The binder covers a patch of thioredoxin from Paenibacillus aquistagni made up of two loops, the start of a helix and a short helical stretch. This surface mixes exposed nonpolar side chains with charged ones, and the 80-residue minibinder meets it with its first two helices. All structures and effects on binding described here come from computational prediction, not from laboratory measurement.

Target sequence: MNEVSGEQVKAALREGTVLPLMDALYVYSPFCGTCRLAERLLEVVNESLPDCRLMKLNIMRHPDLAAQLRIKSVPCVIKWHSSHPEKQSKYIYAMHSVTHLYEELQGRFDQ

Starting binder: GNKDDQVQMRLVRGYRKLKEKNPDLTDDDMEKAIPKIYPLIKKKYKKQGIEVDEYTQEMIDKVINSPEVDKIVEEVKKKR

Predicted starting complex, target first:
Amino acid sequence: MNEVSGEQVKAALREGTVLPLMDALYVYSPFCGTCRLAERLLEVVNESLPDCRLMKLNIMRHPDLAAQLRIKSVPCVIKWHSSHPEKQSKYIYAMHSVTHLYEELQGRFDQ
Amino acid sequence: GNKDDQVQMRLVRGYRKLKEKNPDLTDDDMEKAIPKIYPLIKKKYKKQGIEVDEYTQEMIDKVINSPEVDKIVEEVKKKR
């Protein structure tokens, strides 16, 4: 799972779309124990979803992005609707299991 | 969202205030400074028996505005 630069995210937000940069963004803190677990689960999910470009962002490097991305807590995964730009992005805060995260990231919520 | 997750966002807000106070800090400067600032916050409140998930925004901001953090910011700028 690749780290996205804060400048790439800022540029994408200015352009009004995160595509093709990413389909989903894992936002984390290196000081957060629950983030370490979430990352392990998401690495497994990422191997299983080749059509979902999942990137990660260290929010402590980019404290101004928390408000711009509307993050309320970490860990968090943001999933964007590539085929329905009128729909709001999905915020995933529950990092229960590989199965749970796989279901959340499959892109089937477009249906 | 547990207590530990919520304190991370209070830390983020504190670091944002540091960047606002010091508008010439780059993202790279912040990456270098934050690992030096976080232990200061922990040190200040550890002797009082206050755990990380108990830090209020006021507690974090007090350290962010301290002379010790001012020194860290100046050190990071010098090492560019």
């Amino acid at each position: 799972m690749n780290e996205v630069s804060g400048e790439q995210v800022k540029a994408a937000l200015r352009e009004g779309t995160v595509l093709p940069l990413m389909d989903a963004l894992y936002v984390y803190s290196p000081f957060c124990g629950t983030c370490r677990l979430a990352e392990r689960l998401l690495e497994v999910v990422n191997e299983s979803l080749p059509d979902c470009r999942l990137m990660k962002l260290n929010i402590m490097r980019h404290p101004d992005l928390a408000a711009q991305l509307r993050i309320k807590s970490v860990p968090c995964v943001i999933k964007w609707h590539s085929s329905h730009p009128e729909k709001q992005s999905k915020y995933i805060y529950a990092m229960h299991s590989v199965t749970h995260l796989y279901e959340e990231l499959q892109g089937r919520f477009d249906q | 969202g547990n207590k530990d997750d919520q304190v991370q966002m209070r830390l983020v807000r504190g670091y944002r205030k540091l960047k606002e106070k010091n508008p010439d800090l780059t993202d790279d400067d912040m990456e270098k400074a934050i690992p030096k600032i976080y232990p200061l916050i922990k040190k200040k409140y550890k002797k009082q028996g206050i755990e990380v998930d108990e830090y209020t925004q006021e507690m974090i901001d007090k350290v962010i505005n301290s002379p010790e953090v001012d020194k860290i910011v100046e050190e990071v700028k010098k090492k560019r």

In the starting model, binder helix 1 runs from the target's Phe31 and Val74, across Met60 and Pro63, to Asp64. Helix 2 lies against the target's Phe31, Met60, Arg61 and His62. Each trial alters the current lead, meaning the best design so far, and is compared with it.

## Trial 1: position 15

Valine in place of Tyr15 probably leaves the binder holding the target much more tightly, and the variant becomes the current lead. In helix 1, tyrosine rests on the target's Met60 and Pro63, whereas valine reaches only Pro63. Binder Asp5 also loses contact with target Val74, and binder Gln8 with target Met60. Fewer contacts do not explain a gain, but one possibility is that tyrosine's polar hydroxyl suits this nonpolar spot poorly.

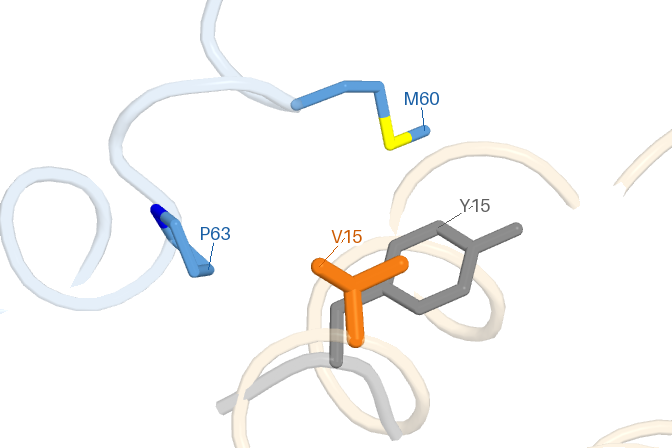
Valine in place of Tyr15 beside target Met60 and Pro63, with the old side chain gray, the new one orange and target residues blue. In every panel, a dashed line is a polar contact in that particular model; some don't hold up in repeat predictions, and the text doesn't count them.

## Trial 2: position 35

With asparagine in place of Pro35, the predicted verdict is much better, and the change is kept. Both residues only graze the target's Phe31, but binder Met30 now settles against target Pro63. Proline lacks the backbone amide hydrogen that a helix uses for hydrogen bonding, so its removal may let helix 2 sit more favorably.

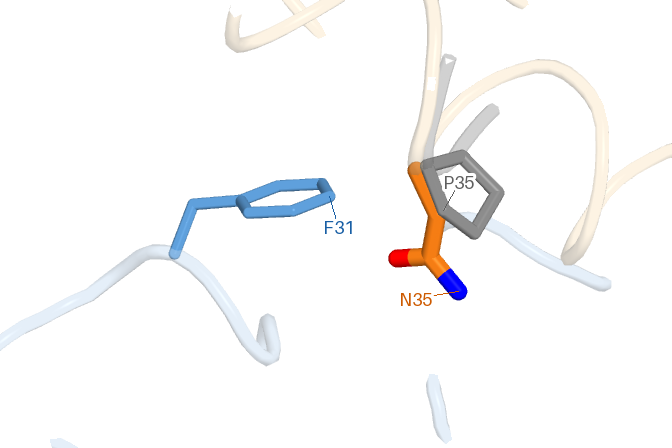
Asparagine in place of Pro35, near target Phe31.

## Trial 3: positions 4 and 70

With glutamate in place of Asp4 and lysine in place of Asp70, binding is likely better than that of the current lead, and both changes carry forward. In helix 1, Asp4 only brushes the target's Cys32, Gly33 and Thr34, while the longer glutamate hydrogen-bonds to the backbone of Gly33. Binder Met9 adds a contact with target Val74. Position 70, in helix 4, has no stable contact with either residue. The gain cannot be assigned to one change alone.

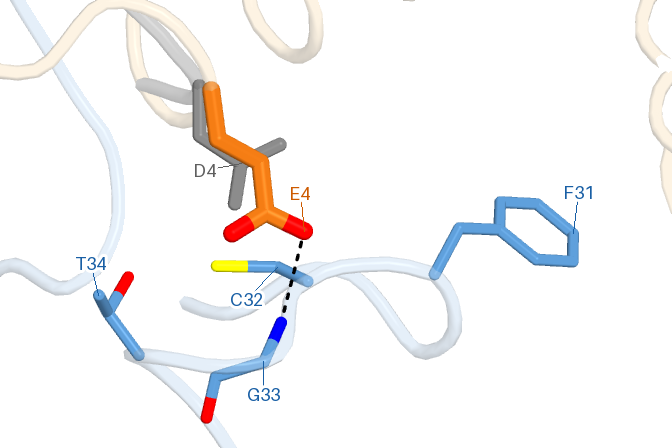
Glutamate in place of Asp4, with target Phe31, Cys32, Gly33 and Thr34.

## Trial 4: position 30

The variant with tyrosine in place of Met30 shows reduced predicted binding and is set aside. From helix 2, methionine lies against the target's Arg61 and Pro63, but tyrosine makes no lasting contact. A new contact between binder Lys19 and target Pro63 does not make up the difference. A flexible chain probably fits this space better than a rigid ring.

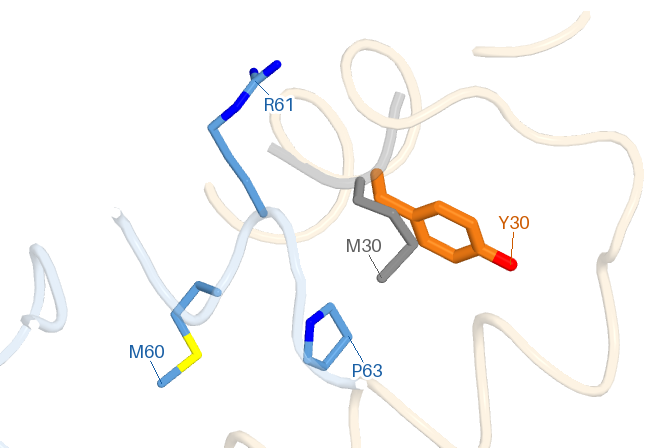
Tyrosine in place of Met30, with target Met60, Arg61 and Pro63.

## Trial 5: position 35

Tryptophan in place of Asn35 gives a variant expected to bind about as well as the current lead, so asparagine stays. Where asparagine skims the target's Phe31, the large ring presses on both Pro30 and Phe31. Binder Asp5 gains contacts with target Gly33 and Thr34, while binder Met9 loses target Val74. That such different residues perform alike suggests the earlier gain here comes from removing proline.

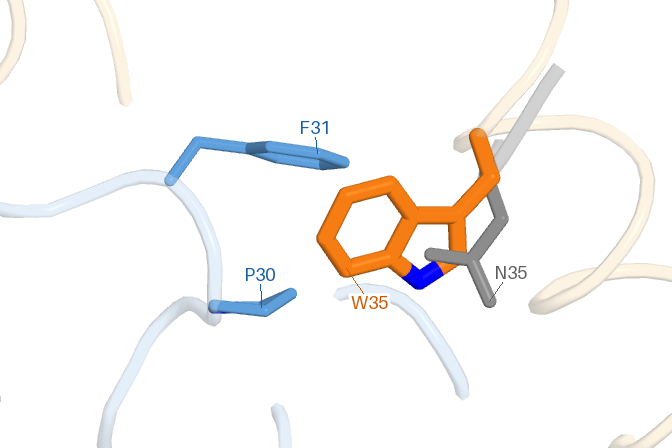
Tryptophan in place of Asn35, with target Pro30 and Phe31.

## Trial 6: positions 15 and 34

Consider phenylalanine in place of Val15 together with threonine in place of Ile34. Predicted affinity rises, and this variant becomes the current lead. Phenylalanine keeps the contact with the target's Pro63 and recovers Met60, covering the same pair as the original tyrosine without a hydroxyl. Threonine, in helix 2, touches target Phe31 and Met60 just as isoleucine does, and binder Met9 loses target Val74. The ring offers a plausible explanation, but the two changes are not separated.

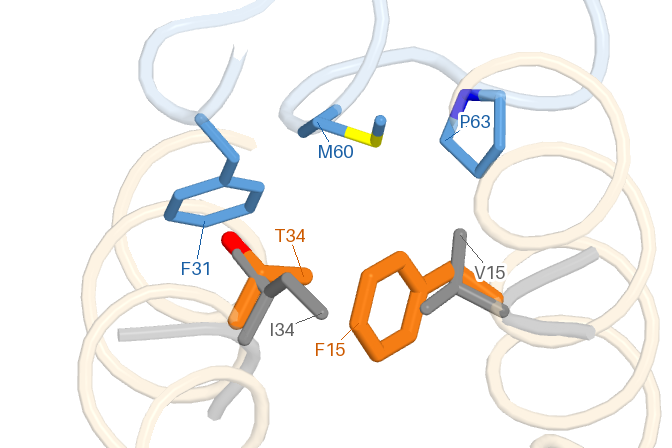
Phenylalanine in place of Val15 and threonine in place of Ile34, with target Phe31, Met60 and Pro63.

## Trial 7: position 38

Phenylalanine in place of Tyr38 probably leaves the binder holding the target about as tightly, and tyrosine is retained. Either ring rests on the target's Phe31 from helix 2, so the hydroxyl appears to matter little here.

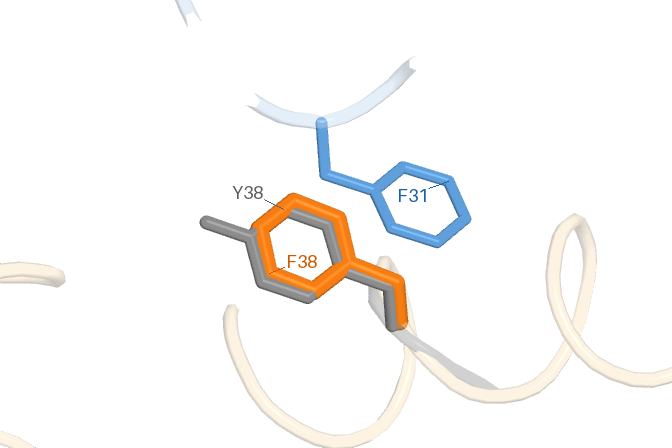
Phenylalanine in place of Tyr38, beside target Phe31.

## Trial 8: positions 27 and 34

For leucine in place of Asp27 and arginine in place of Thr34, the predicted verdict is much worse, and both are discarded. Leucine gives up aspartate's hydrogen bond and packing with the target's His62. Arginine keeps the contacts with target Phe31 and Met60 and hydrogen-bonds to the Met60 backbone, but it brings a positive charge close to target Arg61. Binder Met9, Phe15 and Arg16 also lose their respective contacts with target Lys72, Pro63 and Asp64. Charge repulsion, the missing polar contact or both could be responsible.

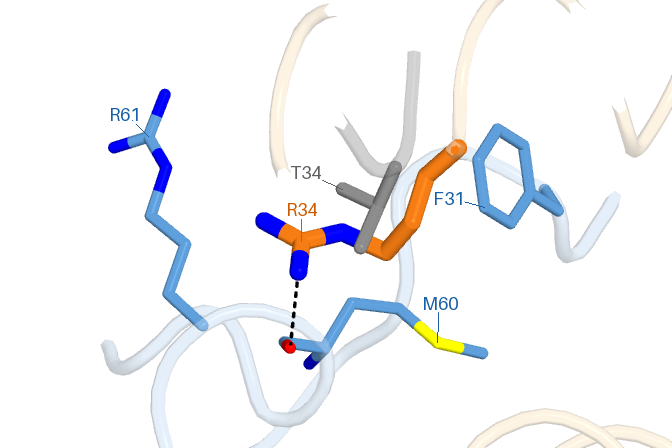
Arginine in place of Thr34, with target Phe31, Met60 and Arg61.

## Trial 9: position 19

With arginine in place of Lys19, binding is likely on a par with the current lead, which stands. Both helix 1 residues form a salt bridge with the target's Asp64. Arginine avoids lysine's close approach to the like charge of target Lys10 and hydrogen-bonds to the backbone of target Arg61, yet these apparent advantages bring no clear gain.

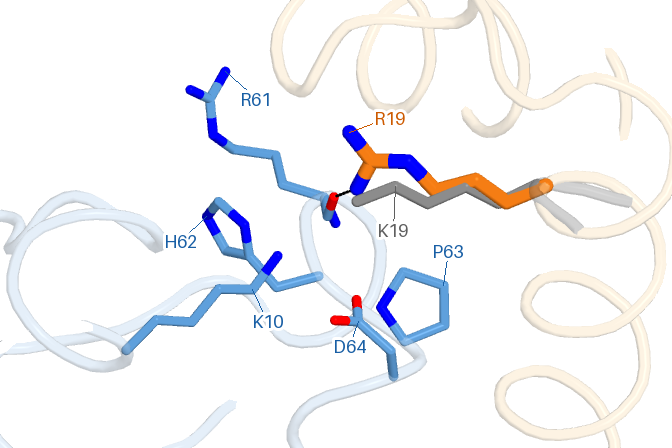
Arginine in place of Lys19, with target Lys10, Arg61 and Asp64.

## Trial 10: position 34

The variant with alanine in place of the binder's Thr34 shows essentially unchanged predicted binding and is not adopted. Alanine still touches the target's Phe31 but no longer reaches Met60. A small residue seems sufficient here.

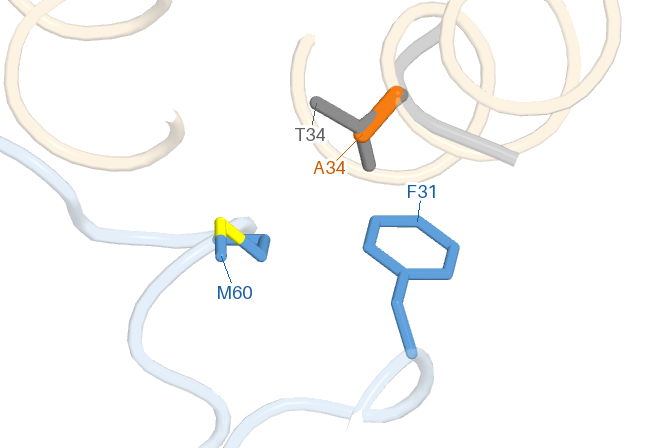
Alanine in place of binder Thr34, with target Phe31 and Met60.

## Trial 11: positions 5 and 6

With glutamate in place of both Asp5 and Gln6, the variant and the current lead are expected to bind about equally, and the lead stays. Position 5 only skirts the target's Ser73, Val74 and Pro75 with either residue, and glutamate loses the faint contacts with target Cys32 and Thr34. Position 6 makes no stable contact in either form. Binder Glu4 gains a hydrogen bond to target Thr34, to no evident benefit.

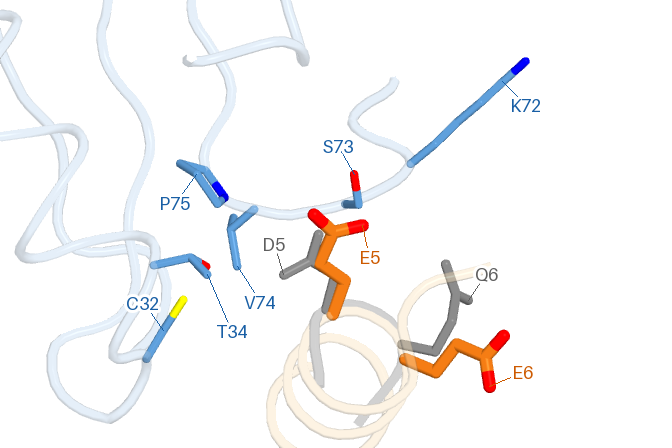
Glutamate in place of Asp5 and Gln6, with target Cys32, Thr34, Ser73, Val74 and Pro75.

## Trial 12: positions 2 and 27

Consider glycine in place of Asn2 and asparagine in place of Asp27. Predicted affinity is neither clearly raised nor lowered, and neither change is kept. In the binder's opening loop, glycine loses only a glancing contact with target Thr34. Asn27 lies against the target's Arg61 and His62 without aspartate's hydrogen bond to His62, which suggests that this bond is dispensable.

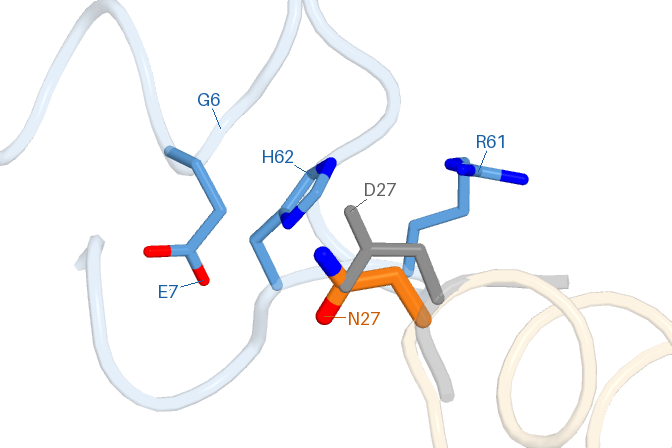
Asparagine in place of Asp27, with target Arg61 and His62.

## Trial 13: positions 4 and 16

Aspartate in place of Glu4 and glutamate in place of Arg16 probably leave the binder about as tightly bound, so the current lead remains. Aspartate loses the hydrogen bond to the target's Gly33, which casts doubt on that bond as the source of the gain in trial 3. Glu16 lies against target Pro63 and Asp64 as arginine does, despite the reversed charge. This helix 1 position may contribute mainly through packing.

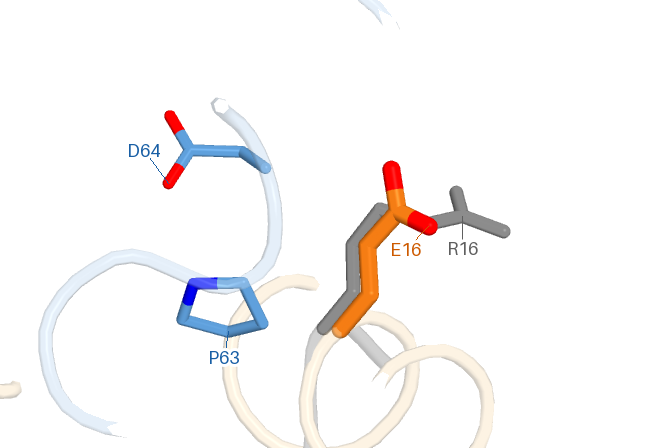
Glutamate in place of Arg16, with target Pro63 and Asp64.

## Trial 14: positions 19 and 27

For arginine in place of Lys19 combined with asparagine in place of Asp27, the predicted verdict is neutral, and the pair is not retained. Arginine preserves the salt bridge with the target's Asp64 and avoids Lys10. Asparagine again trades the hydrogen bond to target His62 for contact with Arg61. Both changes appear in earlier neutral trials, and combining them reveals no hidden benefit.

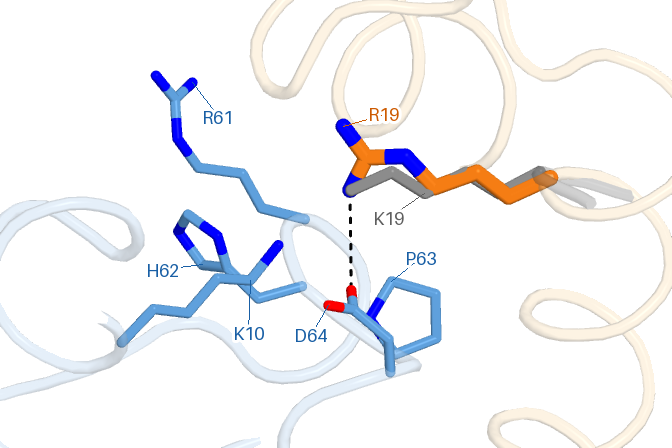
Arginine in place of Lys19, with target Lys10, Arg61 and Asp64.

## Trial 15: positions 4 and 6

With leucine in place of Glu4 and tryptophan in place of Gln6, binding likely matches that of the current lead, which is kept. Leucine cannot form glutamate's hydrogen bond to the target's Gly33, and neither new side chain finds a stable contact. Nonpolar bulk at this end of helix 1 seems to go unused.

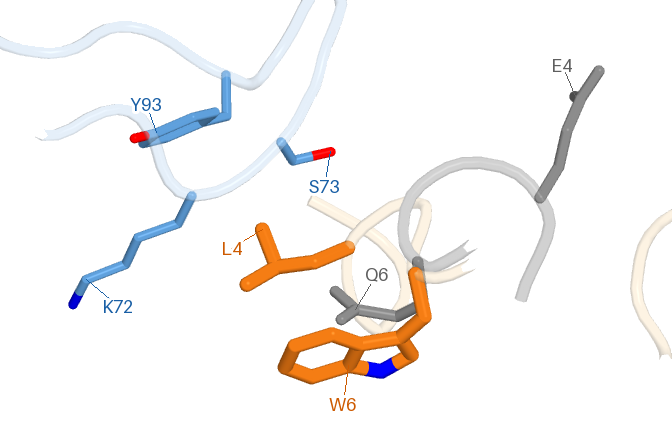
Leucine in place of Glu4 and tryptophan in place of Gln6, with the old binder laid onto the new pose and target Lys72, Ser73 and Tyr93 shown.

## Trial 16: positions 15 and 27

The variant with methionine in place of Phe15 and glutamate in place of Asp27 shows about the same predicted binding and is not carried forward. Methionine keeps the target's Pro63 but loses Met60. Glutamate retains the contacts with target His62 and adds packing and a salt bridge with Arg61. Binder Asp5 takes over from Glu4 in bonding to target Gly33 and also touches target Thr34. Binder Leu11 gains target Phe31, while binder Lys19 loses its salt bridge with target Asp64. These gains and losses may offset one another.

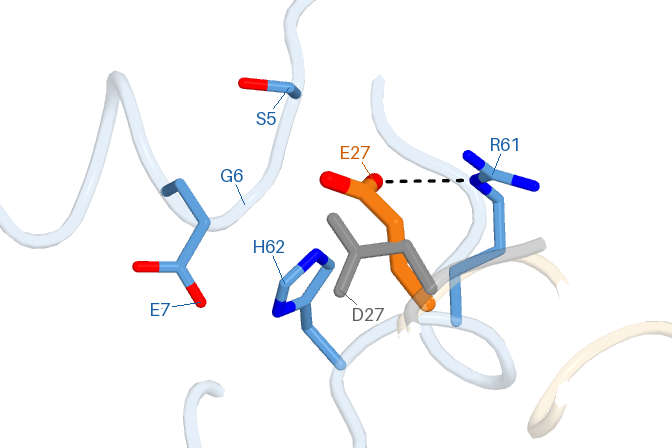
Glutamate in place of Asp27, with target Glu7, Arg61 and His62.

## Trial 17: positions 1 and 27

With glutamine in place of Gly1 and serine in place of Asp27, the variant is expected to bind much like the current lead, which stays. Glutamine turns a faint contact with the target's Ser73 into a hydrogen bond. Serine leaves target His62 and instead touches and hydrogen-bonds to Arg61. Position 27 seems able to use either partner.

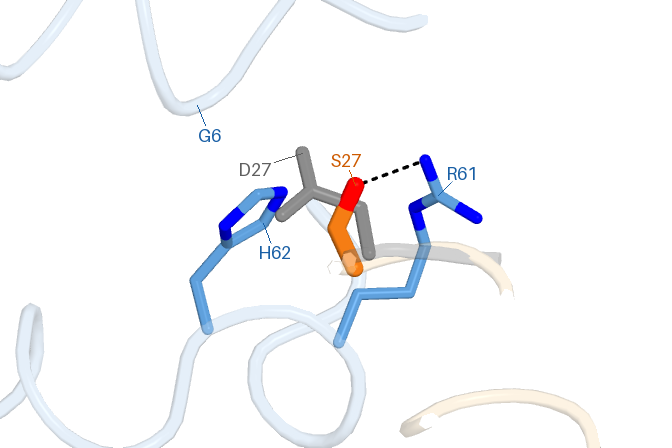
Serine in place of Asp27, with target Arg61 and His62.

## Trial 18: positions 11 and 28

Consider alanine in place of Leu11 and serine in place of Asp28. Predicted affinity hardly moves, and neither change is adopted. In helix 1, alanine barely reaches the target's Met60, and in helix 2, serine gives up the salt bridge with target Arg61. Binder Gln8 loses its hydrogen bond to target Phe31, and binder Thr34 its packing on that residue. Binder Asp5 again replaces Glu4 at target Gly33 and touches target Thr34. The contacts do not explain why so many losses cost so little.

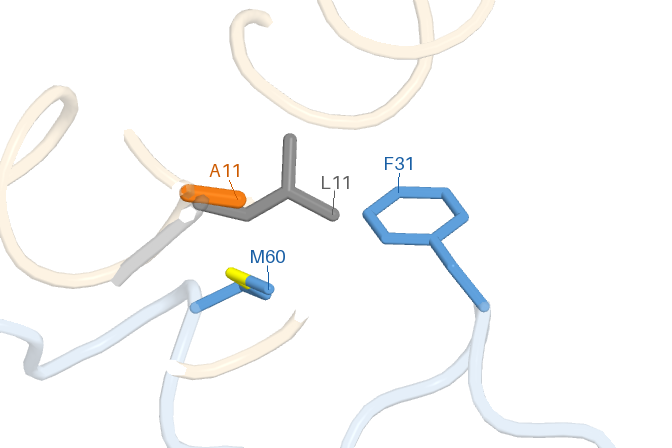
Alanine in place of Leu11, with target Phe31 and Met60.

## Final design and what the predictions favor

The best design overall is that of trial 6, which has a confidently modelled interface and is predicted to bind far better than the starting binder. It differs from the start by Glu4, Phe15, Thr34, Asn35 and Lys70.

Final binder: GNKEDQVQMRLVRGFRKLKEKNPDLTDDDMEKATNKIYPLIKKKYKKQGIEVDEYTQEMIDKVINSPEVKKIVEEVKKKR

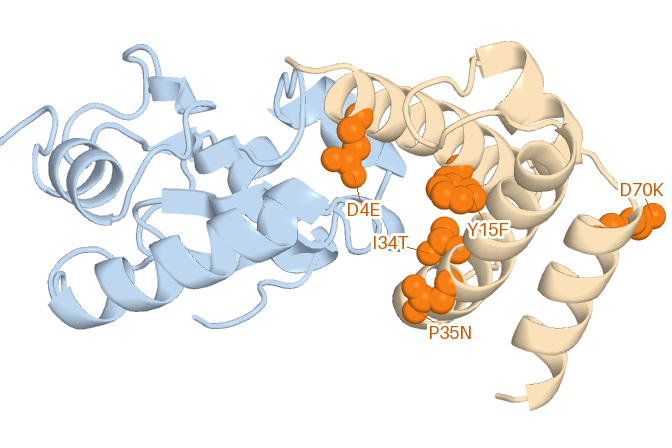
The final complex, with the target pale blue, the binder pale orange and the side chains that differ from the start as orange spheres.

The predictions favor a binder that covers the target's Phe31, Met60 and Pro63 with largely nonpolar side chains. Binder position 15 does well with phenylalanine, and valine or methionine also appears compatible. Position 30 prefers methionine to tyrosine, position 34 accepts a small uncharged residue, and position 38 accepts either aromatic ring tried. Binder Gln8 hydrogen-bonds to target Ser29 and Phe31, Met9 lies along target Ile71 to Ser73, and Val12 meets target Ile59, Met60 and Pro63. These three are central in the model, although no trial tests them.

Around this core, the models place acidic or polar binder residues at 27, 28 and 31, facing the target's Arg61 and His62, and lysine or arginine at 19, facing target Asp64. Several of these polar contacts can be traded away with little predicted effect, and extra ones at the binder's amino terminus bring no clear gain. The predictions argue against tyrosine at 15 or 30, proline at 35, and the pairing of leucine at 27 with an arginine at 34 that sits close to the target's Arg61.